# A minibinder against the molybdopterin synthase sulfur carrier subunit

The target was the molybdopterin synthase sulfur carrier subunit from Eurotiomycetidae.

Target sequence: MTGPANNPRTGIGRQTPTSSSSHNLHSKAMATHSSNPVSQGTFTIHYFATASQFTTKNTECLPAPLPLAQLSPLLEERYPGIREKVLVSCGVSLDGEYVDVEEDAQTIIQAGSEVAIIPPVSSG

Starting minibinder: PSRSYYFRVLRMFRRIIVRLARNDPELRREVESRIRYAENNAISDEEFERLIDYLISAIWEARRRNQ

A model of the two together, with the target as the first chain:
């Protein structure tokens, strides 16, 4: 049910009737705007393979701006154990550019950016 | 996952691979060909997942070659 903002289709049986001019009513507007502006002040992170299994998510939005060096601590706070069990073996990309989180200390993840957590292929 | 999510991921991986494999035109052509096929055809979710796995492998191979 990913319709336009003016579409009142979010769970018709029990959905909010409108998504128009009252932004204050939609602090929880994830149900109405799949590609909508609720990502303002956030960046998107994508999890693959073991990272997706650990977080139980394919993707989510996180607060921006965020210093790149603070990504690993932020993820550890949200998903205890992720640094040691997943991130230690992962590559990380920011807006299509592979980054070294520990050596790119000056980089800031901006609102609207995309981050990908890319574990190695299974090596057994 | 939705089809729009899959295409967002494919576009992201395309960007990554183009940059990592700038000196490997065969890999870039293969990746582009596979992504174009997915964009122009109705492929299944299982086919998307396999393509994503292929792209992850291609990323790690390109990284290894750059070392």
């Amino acid at each position: 049910m990913t319709g336009p903002a003016n579409n009142p289709r979010t769970g018709i049986g029990r959905q909010t009737p409108t998504s128009s001019s009252s932004h204050n009513l939609h602090s929880k507007a994830m149900a109405t705007h799949s590609s909508n502006p609720v990502s303002q002040g956030t960046f998107t992170i994508h999890y693959f393979a073991t990272a997706s299994q650990f977080t139980t998510k394919n993707t989510e939005c996180l607060p921006a701006p965020l210093p790149l060096a603070q990504l690993s601590p932020l993820l550890e706070e949200r998903y205890p154990g992720i640094r040691e069990k997943v991130l230690v073996s992962c590559g990380v990309s920011l807006d299509g550019e592979y980054v070294d989180v520990e050596e790119d200390a000056q980089t800031i993840i901006q609102a609207g950016s995309e981050v990908a957590i890319i574990p190695p292929v299974s090596s057994g | 996952p939705s089809r729009s999510y899959y295409f967002r991921v494919l576009r992201m991986f395309r960007r990554i691979i183009v940059r990592l494999a700038r000196n490997d035109p065969e890999l870039r052509r293969e990746v582009e060909s596979r992504i174009r096929y997915a964009e122009n055809n109705a492929i299944s979710d299982e086919e998307f997942e396999r393509l994503i796995d292929y792209l992850i492998s291609a990323i790690w191979e390109a990284r290894r070659r750059n070392q």

All structures and binding effects described here were predicted by computation, and none was measured.

## Round 1: Met12Ser and Arg15His

In helix 1 of the starting binder, the initial template, Met12 lay against the target's His46, Phe48 and Ala116, while Arg15 only grazed Asp95, Gly96 and Glu114. Honestly, the Met12Ser/Arg15His mutant looked like a big step backward in the prediction.

His15 met target Gly96 and hydrogen-bonded to Glu97, but Ser12 kept none of methionine's contacts, and binder Arg19 and Leu20 also lost interactions. Stripping nonpolar cover from the target's strands probably contributed.

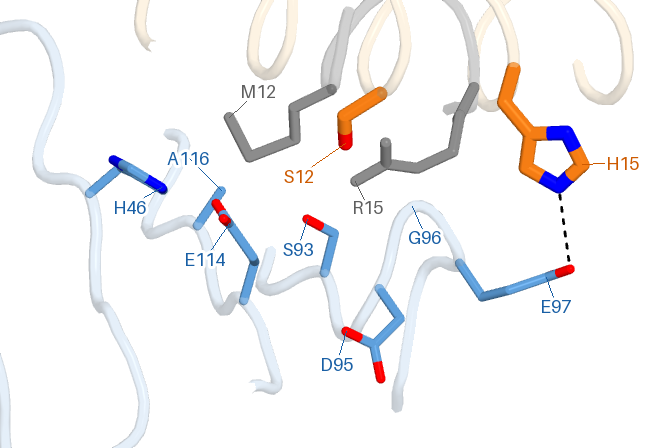
Met12Ser and Arg15His, with old side chains gray, new ones orange, and target residues including His46, Gly96 and Glu97 blue. In every panel, a dashed line is a polar contact in that particular model; the discussion ignores those that don't recur across predictions.

## Round 2: Arg8Phe and Met12Asn

Binder Arg8 formed a salt bridge with target Glu114, one helical turn from Met12 and its packing around target Phe48. One would expect the Arg8Phe/Met12Asn variant to bind far more weakly than the template.

Phe8 rested against target His46 and Glu114, and Asn12 hydrogen-bonded to the Gly96 backbone. These contacts apparently could not replace a charge pair and a long hydrophobic side chain.

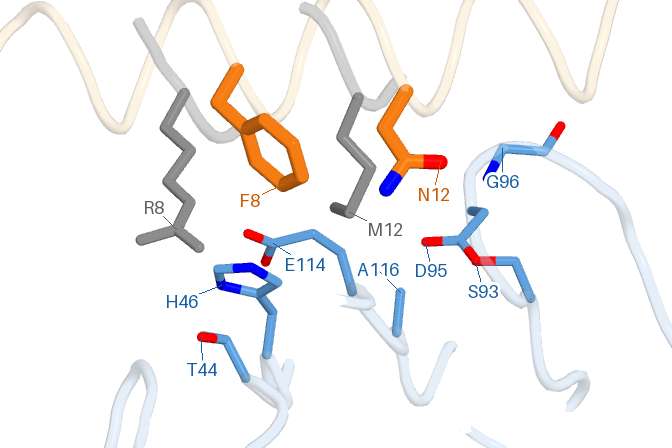
Arg8Phe and Met12Asn with target His46, Gly96, Glu114 and Ala116.

## Round 3: Phe13Glu and Arg63Trp

Binder Phe13 sat against target Phe48 and Ile118, while Arg63, in helix 3, leaned on target Tyr98. Built from the template, the Phe13Glu/Arg63Trp variant was predicted to be much the weaker binder.

It could not be placed reliably on the target. Burying a carboxylate against hydrophobic residues would be costly, although the tryptophan may also have mattered.

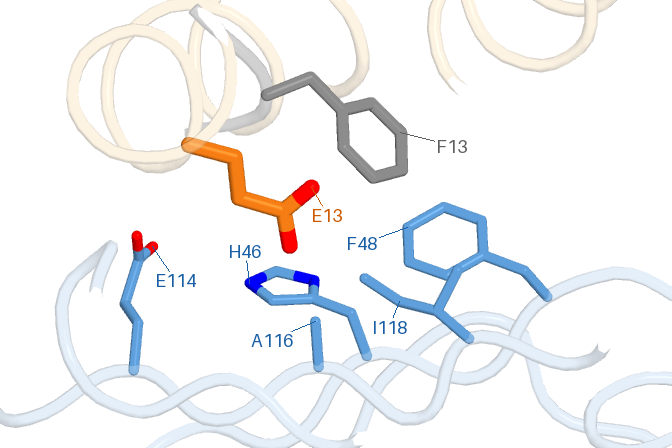
Phe13Glu, overlaid on the earlier design's pose, with target Phe48 and Ile118.

## Round 4: Tyr5Trp and Phe13Gln

Early in helix 1, Tyr5 contacted target Asn58 and Thr59; farther along, Phe13 covered target Phe48 and Ile118. Together, Tyr5Trp and Phe13Gln were expected to lower affinity sharply.

Again the model gave no trustworthy arrangement. Even a neutral polar group may suit position 13 poorly, but its effect could not be separated from that of the larger ring at position 5.

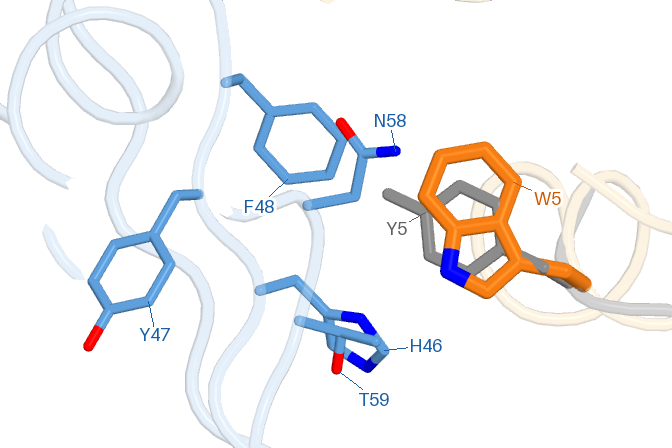
Tyr5Trp, overlaid on the earlier design's pose, with target His46, Asn58 and Thr59.

## Round 5: Val9Arg and Arg19Tyr

Binder Val9 touched target Phe48, and Arg19 hydrogen-bonded to the target backbone at Asp95 and Gly96. In the computational screen, Val9Arg with Arg19Tyr was predicted to weaken binding greatly.

The binding geometry was too uncertain to read. Plausibly, a long charged side chain fitted badly beside target Phe48, while tyrosine could not reproduce arginine's bonds to the loop.

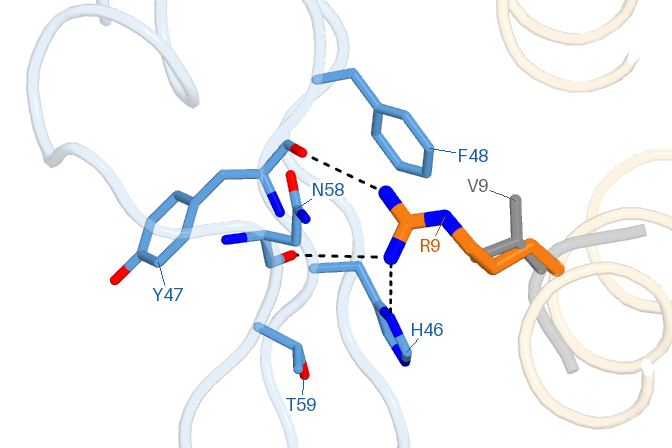
Val9Arg with target His46, Tyr47 and Phe48.

## Round 6: Phe13Leu and Ile59Val

Binder Phe13 spanned target Phe48 and Ile118, and Ile59 in helix 3 met target Tyr98. The modelled Phe13Leu/Ile59Val mutant looked like a step backward.

Val59 still reached Tyr98, and binder Arg15 settled against target Gly96, but Leu13 merely brushed Phe48 and lost Ile118. Hydrophobicity alone seemed insufficient at position 13 without the reach and flat face of the ring.

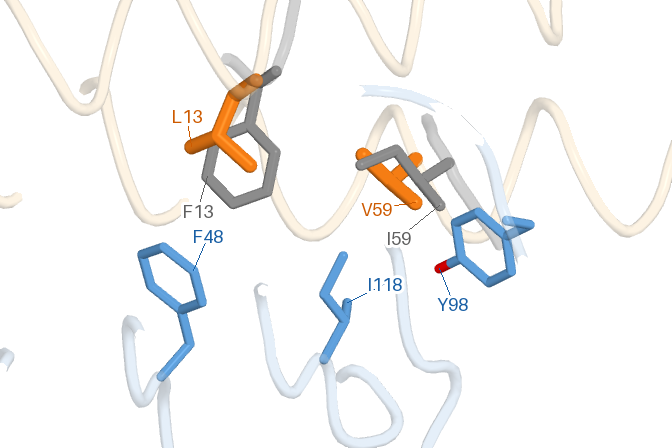
Phe13Leu and Ile59Val with target Phe48, Tyr98 and Ile118.

## Round 7: Tyr5Phe and Arg8Gln

Binder Tyr5 lay along target Asn58 and Thr59, and Arg8 paired with target Glu114. One would expect the Tyr5Phe/Arg8Gln variant to bind more weakly than the template.

Phe5 preserved the ring's packing, and Gln8 hydrogen-bonded to Glu114. Trading a salt bridge for a neutral hydrogen bond was a likely cost, though the missing tyrosine hydroxyl could have contributed.

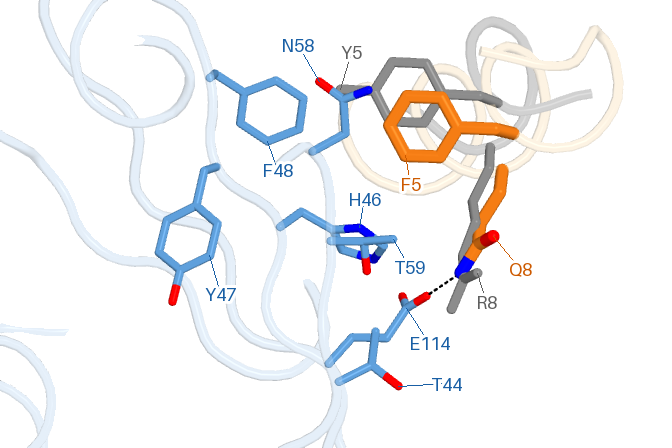
Tyr5Phe and Arg8Gln with target Asn58, Thr59 and Glu114.

## Round 8: Val9Ala and Phe13Asp

Binder Val9 and Phe13, a turn apart, both pressed against target Phe48, with Phe13 also reaching Ile118. The Val9Ala/Phe13Asp variant of the template was computed to be a far weaker binder.

No dependable complex emerged. Shrinking one partner of Phe48 and charging another presumably dismantled this hydrophobic patch.

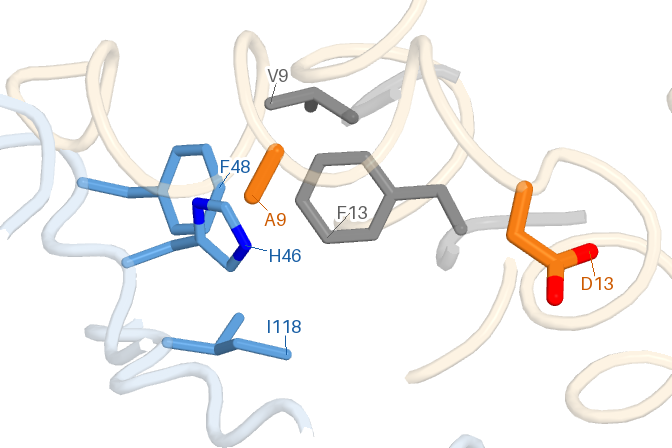
Val9Ala and Phe13Asp, overlaid on the earlier design's pose, with target His46, Phe48 and Ile118.

## Round 9: Tyr5Phe and Arg15Tyr

Binder Tyr5 rested on target Asn58 and Thr59, whereas Arg15 only skimmed target Asp95, Gly96 and Glu114. Tyr5Phe with Arg15Tyr was expected to lower affinity substantially.

Phe5 retained only Thr59. Tyr15 moved against Gly96, while binder Arg19 lost its packing there and its bond to the Asp95 backbone. The same losses had accompanied His15, suggesting that a ring at position 15 crowded Arg19.

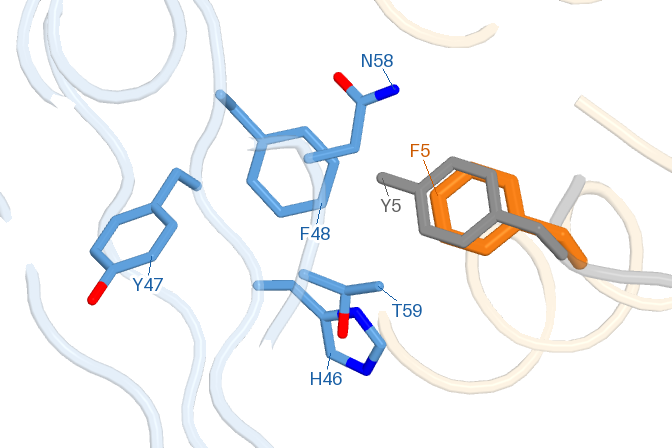
Tyr5Phe with target His46, Asn58 and Thr59.

## Round 10: Arg19Tyr and Arg63Tyr

Binder Arg19 held the backbone of target Asp95 and Gly96, and Arg63 lay against target Tyr98. In the screen, Arg19Tyr with Arg63Tyr was predicted to weaken binding severely.

Tyr63 maintained contact with Tyr98, but Tyr19 found no lasting partner. The loop probably needed arginine's flexible reach and hydrogen-bond donors, although removing positive charge at either site might also have hurt.

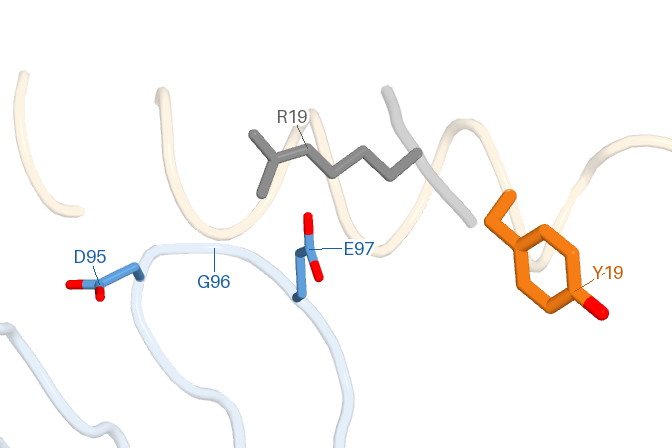
Arg19Tyr with target Asp95, Gly96 and Glu97.

## Round 11: Phe7Leu and Ser57Ala

Phe7 in helix 1 had no persistent contact with the target, and Ser57 in helix 3 just grazed target Val121. Phe7Leu with Ser57Ala was a predicted gain for binding, and this variant became the template.

Leu7 stayed off the interface and Ala57 remained marginal, so their own contacts did not explain the gain. Elsewhere, binder Tyr5 acquired hydrogen bonds to target His46 and the Asn58 backbone. Alanine and leucine both favor helices, and they may have subtly adjusted how the binder sat.

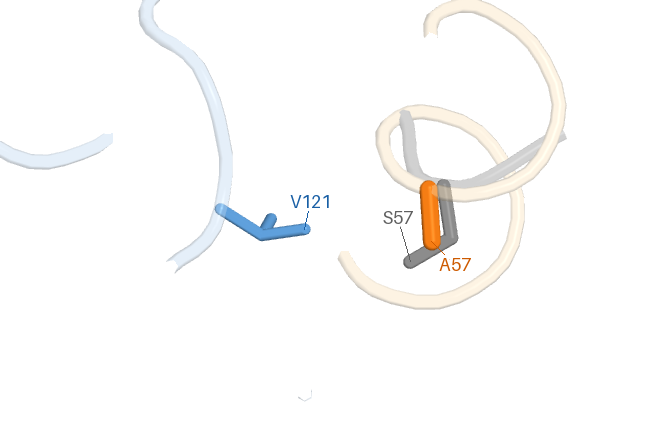
Ser57Ala with target Val121.

## Round 12: Ile52Tyr and Ile59His

Along helix 3, Ile52 touched target Phe48 and Ile59 touched target Tyr98. Frankly, the Ile52Tyr/Ile59His mutant looked like a major setback in the prediction.

The model settled on no convincing placement. A bulky phenol and a polar imidazole may have fitted poorly where aliphatic side chains had met the target's rings.

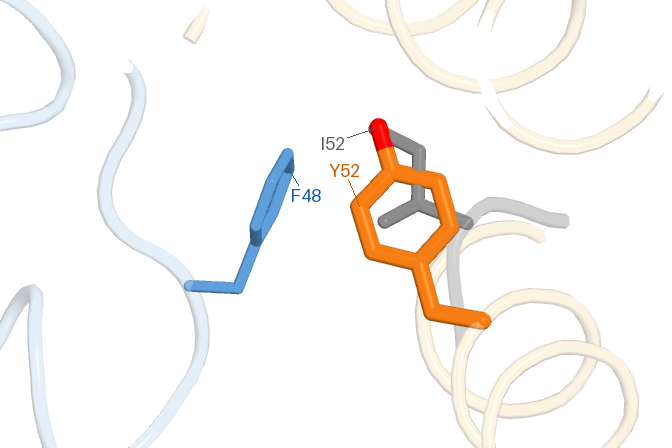
Ile52Tyr with target Phe48.

## Round 13: Phe13Tyr and Ala57Ile

Binder Phe13 still nestled against target Phe48 and Ile118, while Ala57 scarcely reached target Val121. One would expect the Phe13Tyr/Ala57Ile variant to bind much more weakly than the template.

Its position on the target was unresolved. The added hydroxyl might have been buried without a partner, or the branched isoleucine might have crowded its surroundings.

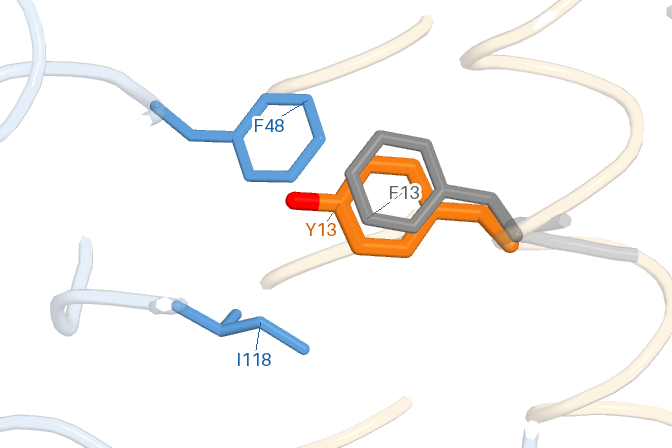
Phe13Tyr with target Phe48 and Ile118.

## Round 14: Tyr5Glu and Arg15Ser

In this template, Tyr5 contacted target His46, Asn58 and Thr59, and Arg15 rested on target Gly96. The Tyr5Glu/Arg15Ser variant built from it was predicted to be by far the weaker binder.

Glu5 made only glancing contact with Thr59. Ser15 stayed against Gly96 and hydrogen-bonded to its backbone, while binder Arg8 and Arg19 lost bonds to target Thr44 and Asp95, respectively. Losing tyrosine's packing and hydrogen bonds seemed the likeliest cause.

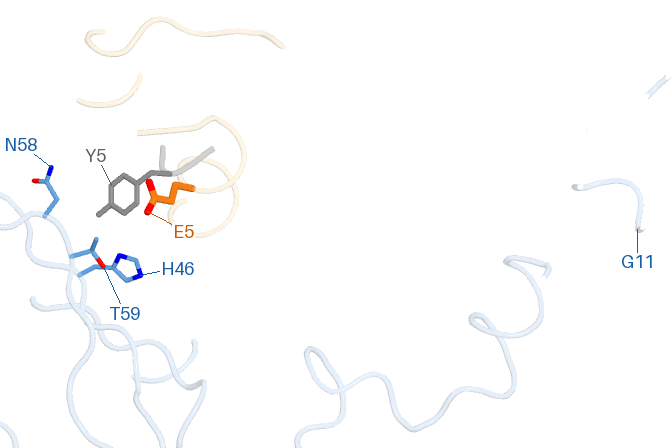
Tyr5Glu with target His46, Asn58 and Thr59.

## Round 15: Arg15Ser and Ile16Phe

Binder Arg15 touched target Gly96, and its neighbor Ile16 fitted against target Ser93, Gly96 and Tyr98. Arg15Ser with Ile16Phe was expected to lower affinity greatly.

Phe16 kept those partners and added target Glu97 and Ile118, but Ser15 had no stable contact. Binder Met12 came off target Phe48, and the bonds from Arg8 to target Thr44 and from Arg19 to target Asp95 disappeared. The larger ring probably acted as a wedge, gaining local contact at the expense of the wider fit.

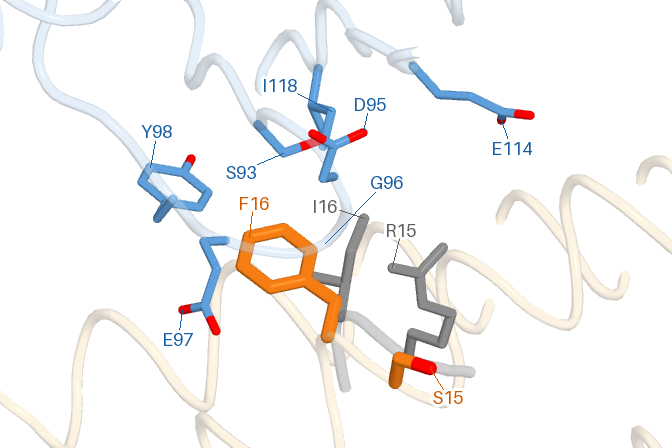
Arg15Ser and Ile16Phe with target Ser93, Gly96, Glu97, Tyr98 and Ile118.

## Round 16: Arg15Ser and Ile16Val

Binder Arg15 and Ile16 both bordered target Gly96, with Ile16 also meeting Ser93 and Tyr98. In the screen, Arg15Ser with Ile16Val was predicted to strengthen binding, and both changes entered the template.

Val16 remained against Gly96 and Tyr98 and formed a main-chain hydrogen bond with Gly96, whose backbone Ser15 also bonded. Binder Arg63 gained a hydrogen bond to target Tyr98, while Arg19 lost its apparently dispensable bond to target Asp95. This variant differed from the previous one only at position 16, so valine was clearly favored over phenylalanine, probably because it let the helix approach the loop.

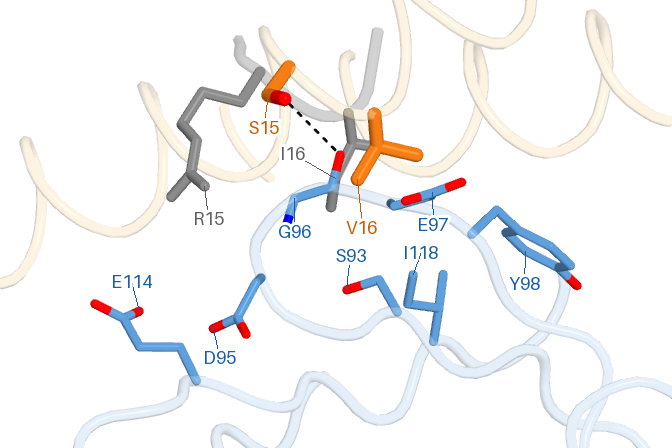
Arg15Ser and Ile16Val with target Ser93, Asp95, Gly96 and Tyr98.

## Round 17: Phe13Leu and Val18Thr

Binder Phe13 engaged target Phe48 and Ile118, while Val18, also in helix 1, made no sustained target contact. Phe13Leu with Val18Thr was a predicted loss for binding, so the template stood.

Neither new side chain held on to the target, although binder Trp60 gained a hydrogen bond to the backbone of target Ile118. As in round 6, leucine seemed too short to replace the ring.

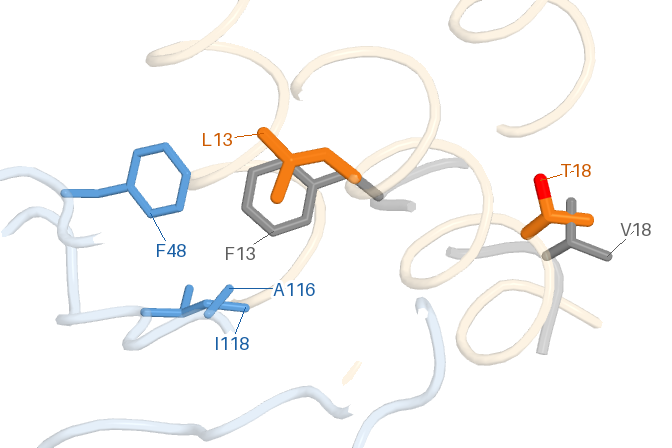
Phe13Leu and Val18Thr with target Phe48, Ala116 and Ile118.

## The resulting design

The best design came from round 16 and carried Phe7Leu, Arg15Ser, Ile16Val and Ser57Ala. It was predicted to be far better than the start, with a confidently modelled interface.

Final sequence: PSRSYYLRVLRMFRSVIVRLARNDPELRREVESRIRYAENNAISDEEFERLIDYLIAAIWEARRRNQ

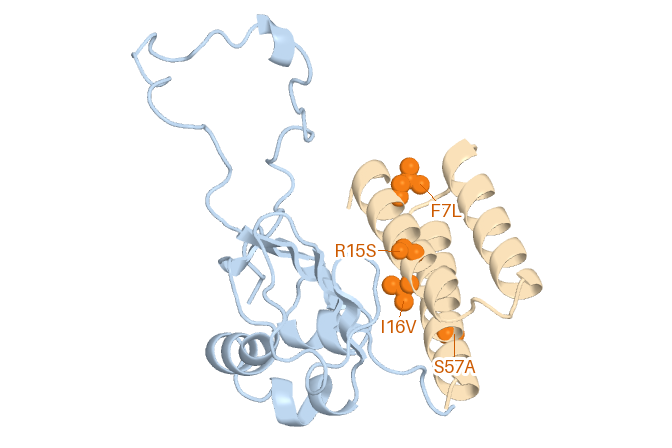
The whole final complex, with the target pale blue, the binder pale orange and side chains that differ from the start as orange spheres.

## What this target wants from a binder

The predictions favored a hydrophobic center, with binder Val9, Met12, Phe13, Ile52 and Ile56 gathered around target Phe48, and Phe13 and Ile56 extending to Ile118. Binder Val16, Leu20, Ile59 and Arg63 surrounded target Tyr98. Binder Trp60, which was never varied, lay against target Cys90, Pro119 and Pro120 and hydrogen-bonded to the Pro119 backbone.

Around that center, they favored tyrosine at position 5 for hydrogen bonds to target His46 and Asn58, and arginine at 8 for the salt bridge with target Glu114. At the target's Gly96 loop, the preferred combination was a small serine at 15, a compact valine at 16 and arginine at 19, which in the final design bonded to the Gly96 backbone and paired with Glu97.

Changes came in pairs, so most individual assignments remained inferences. With that caveat, the predictions argued against polar or charged residues in the hydrophobic center, rings at positions 15, 16 and 19, and every replacement tried for binder Tyr5, Arg8 or Phe13.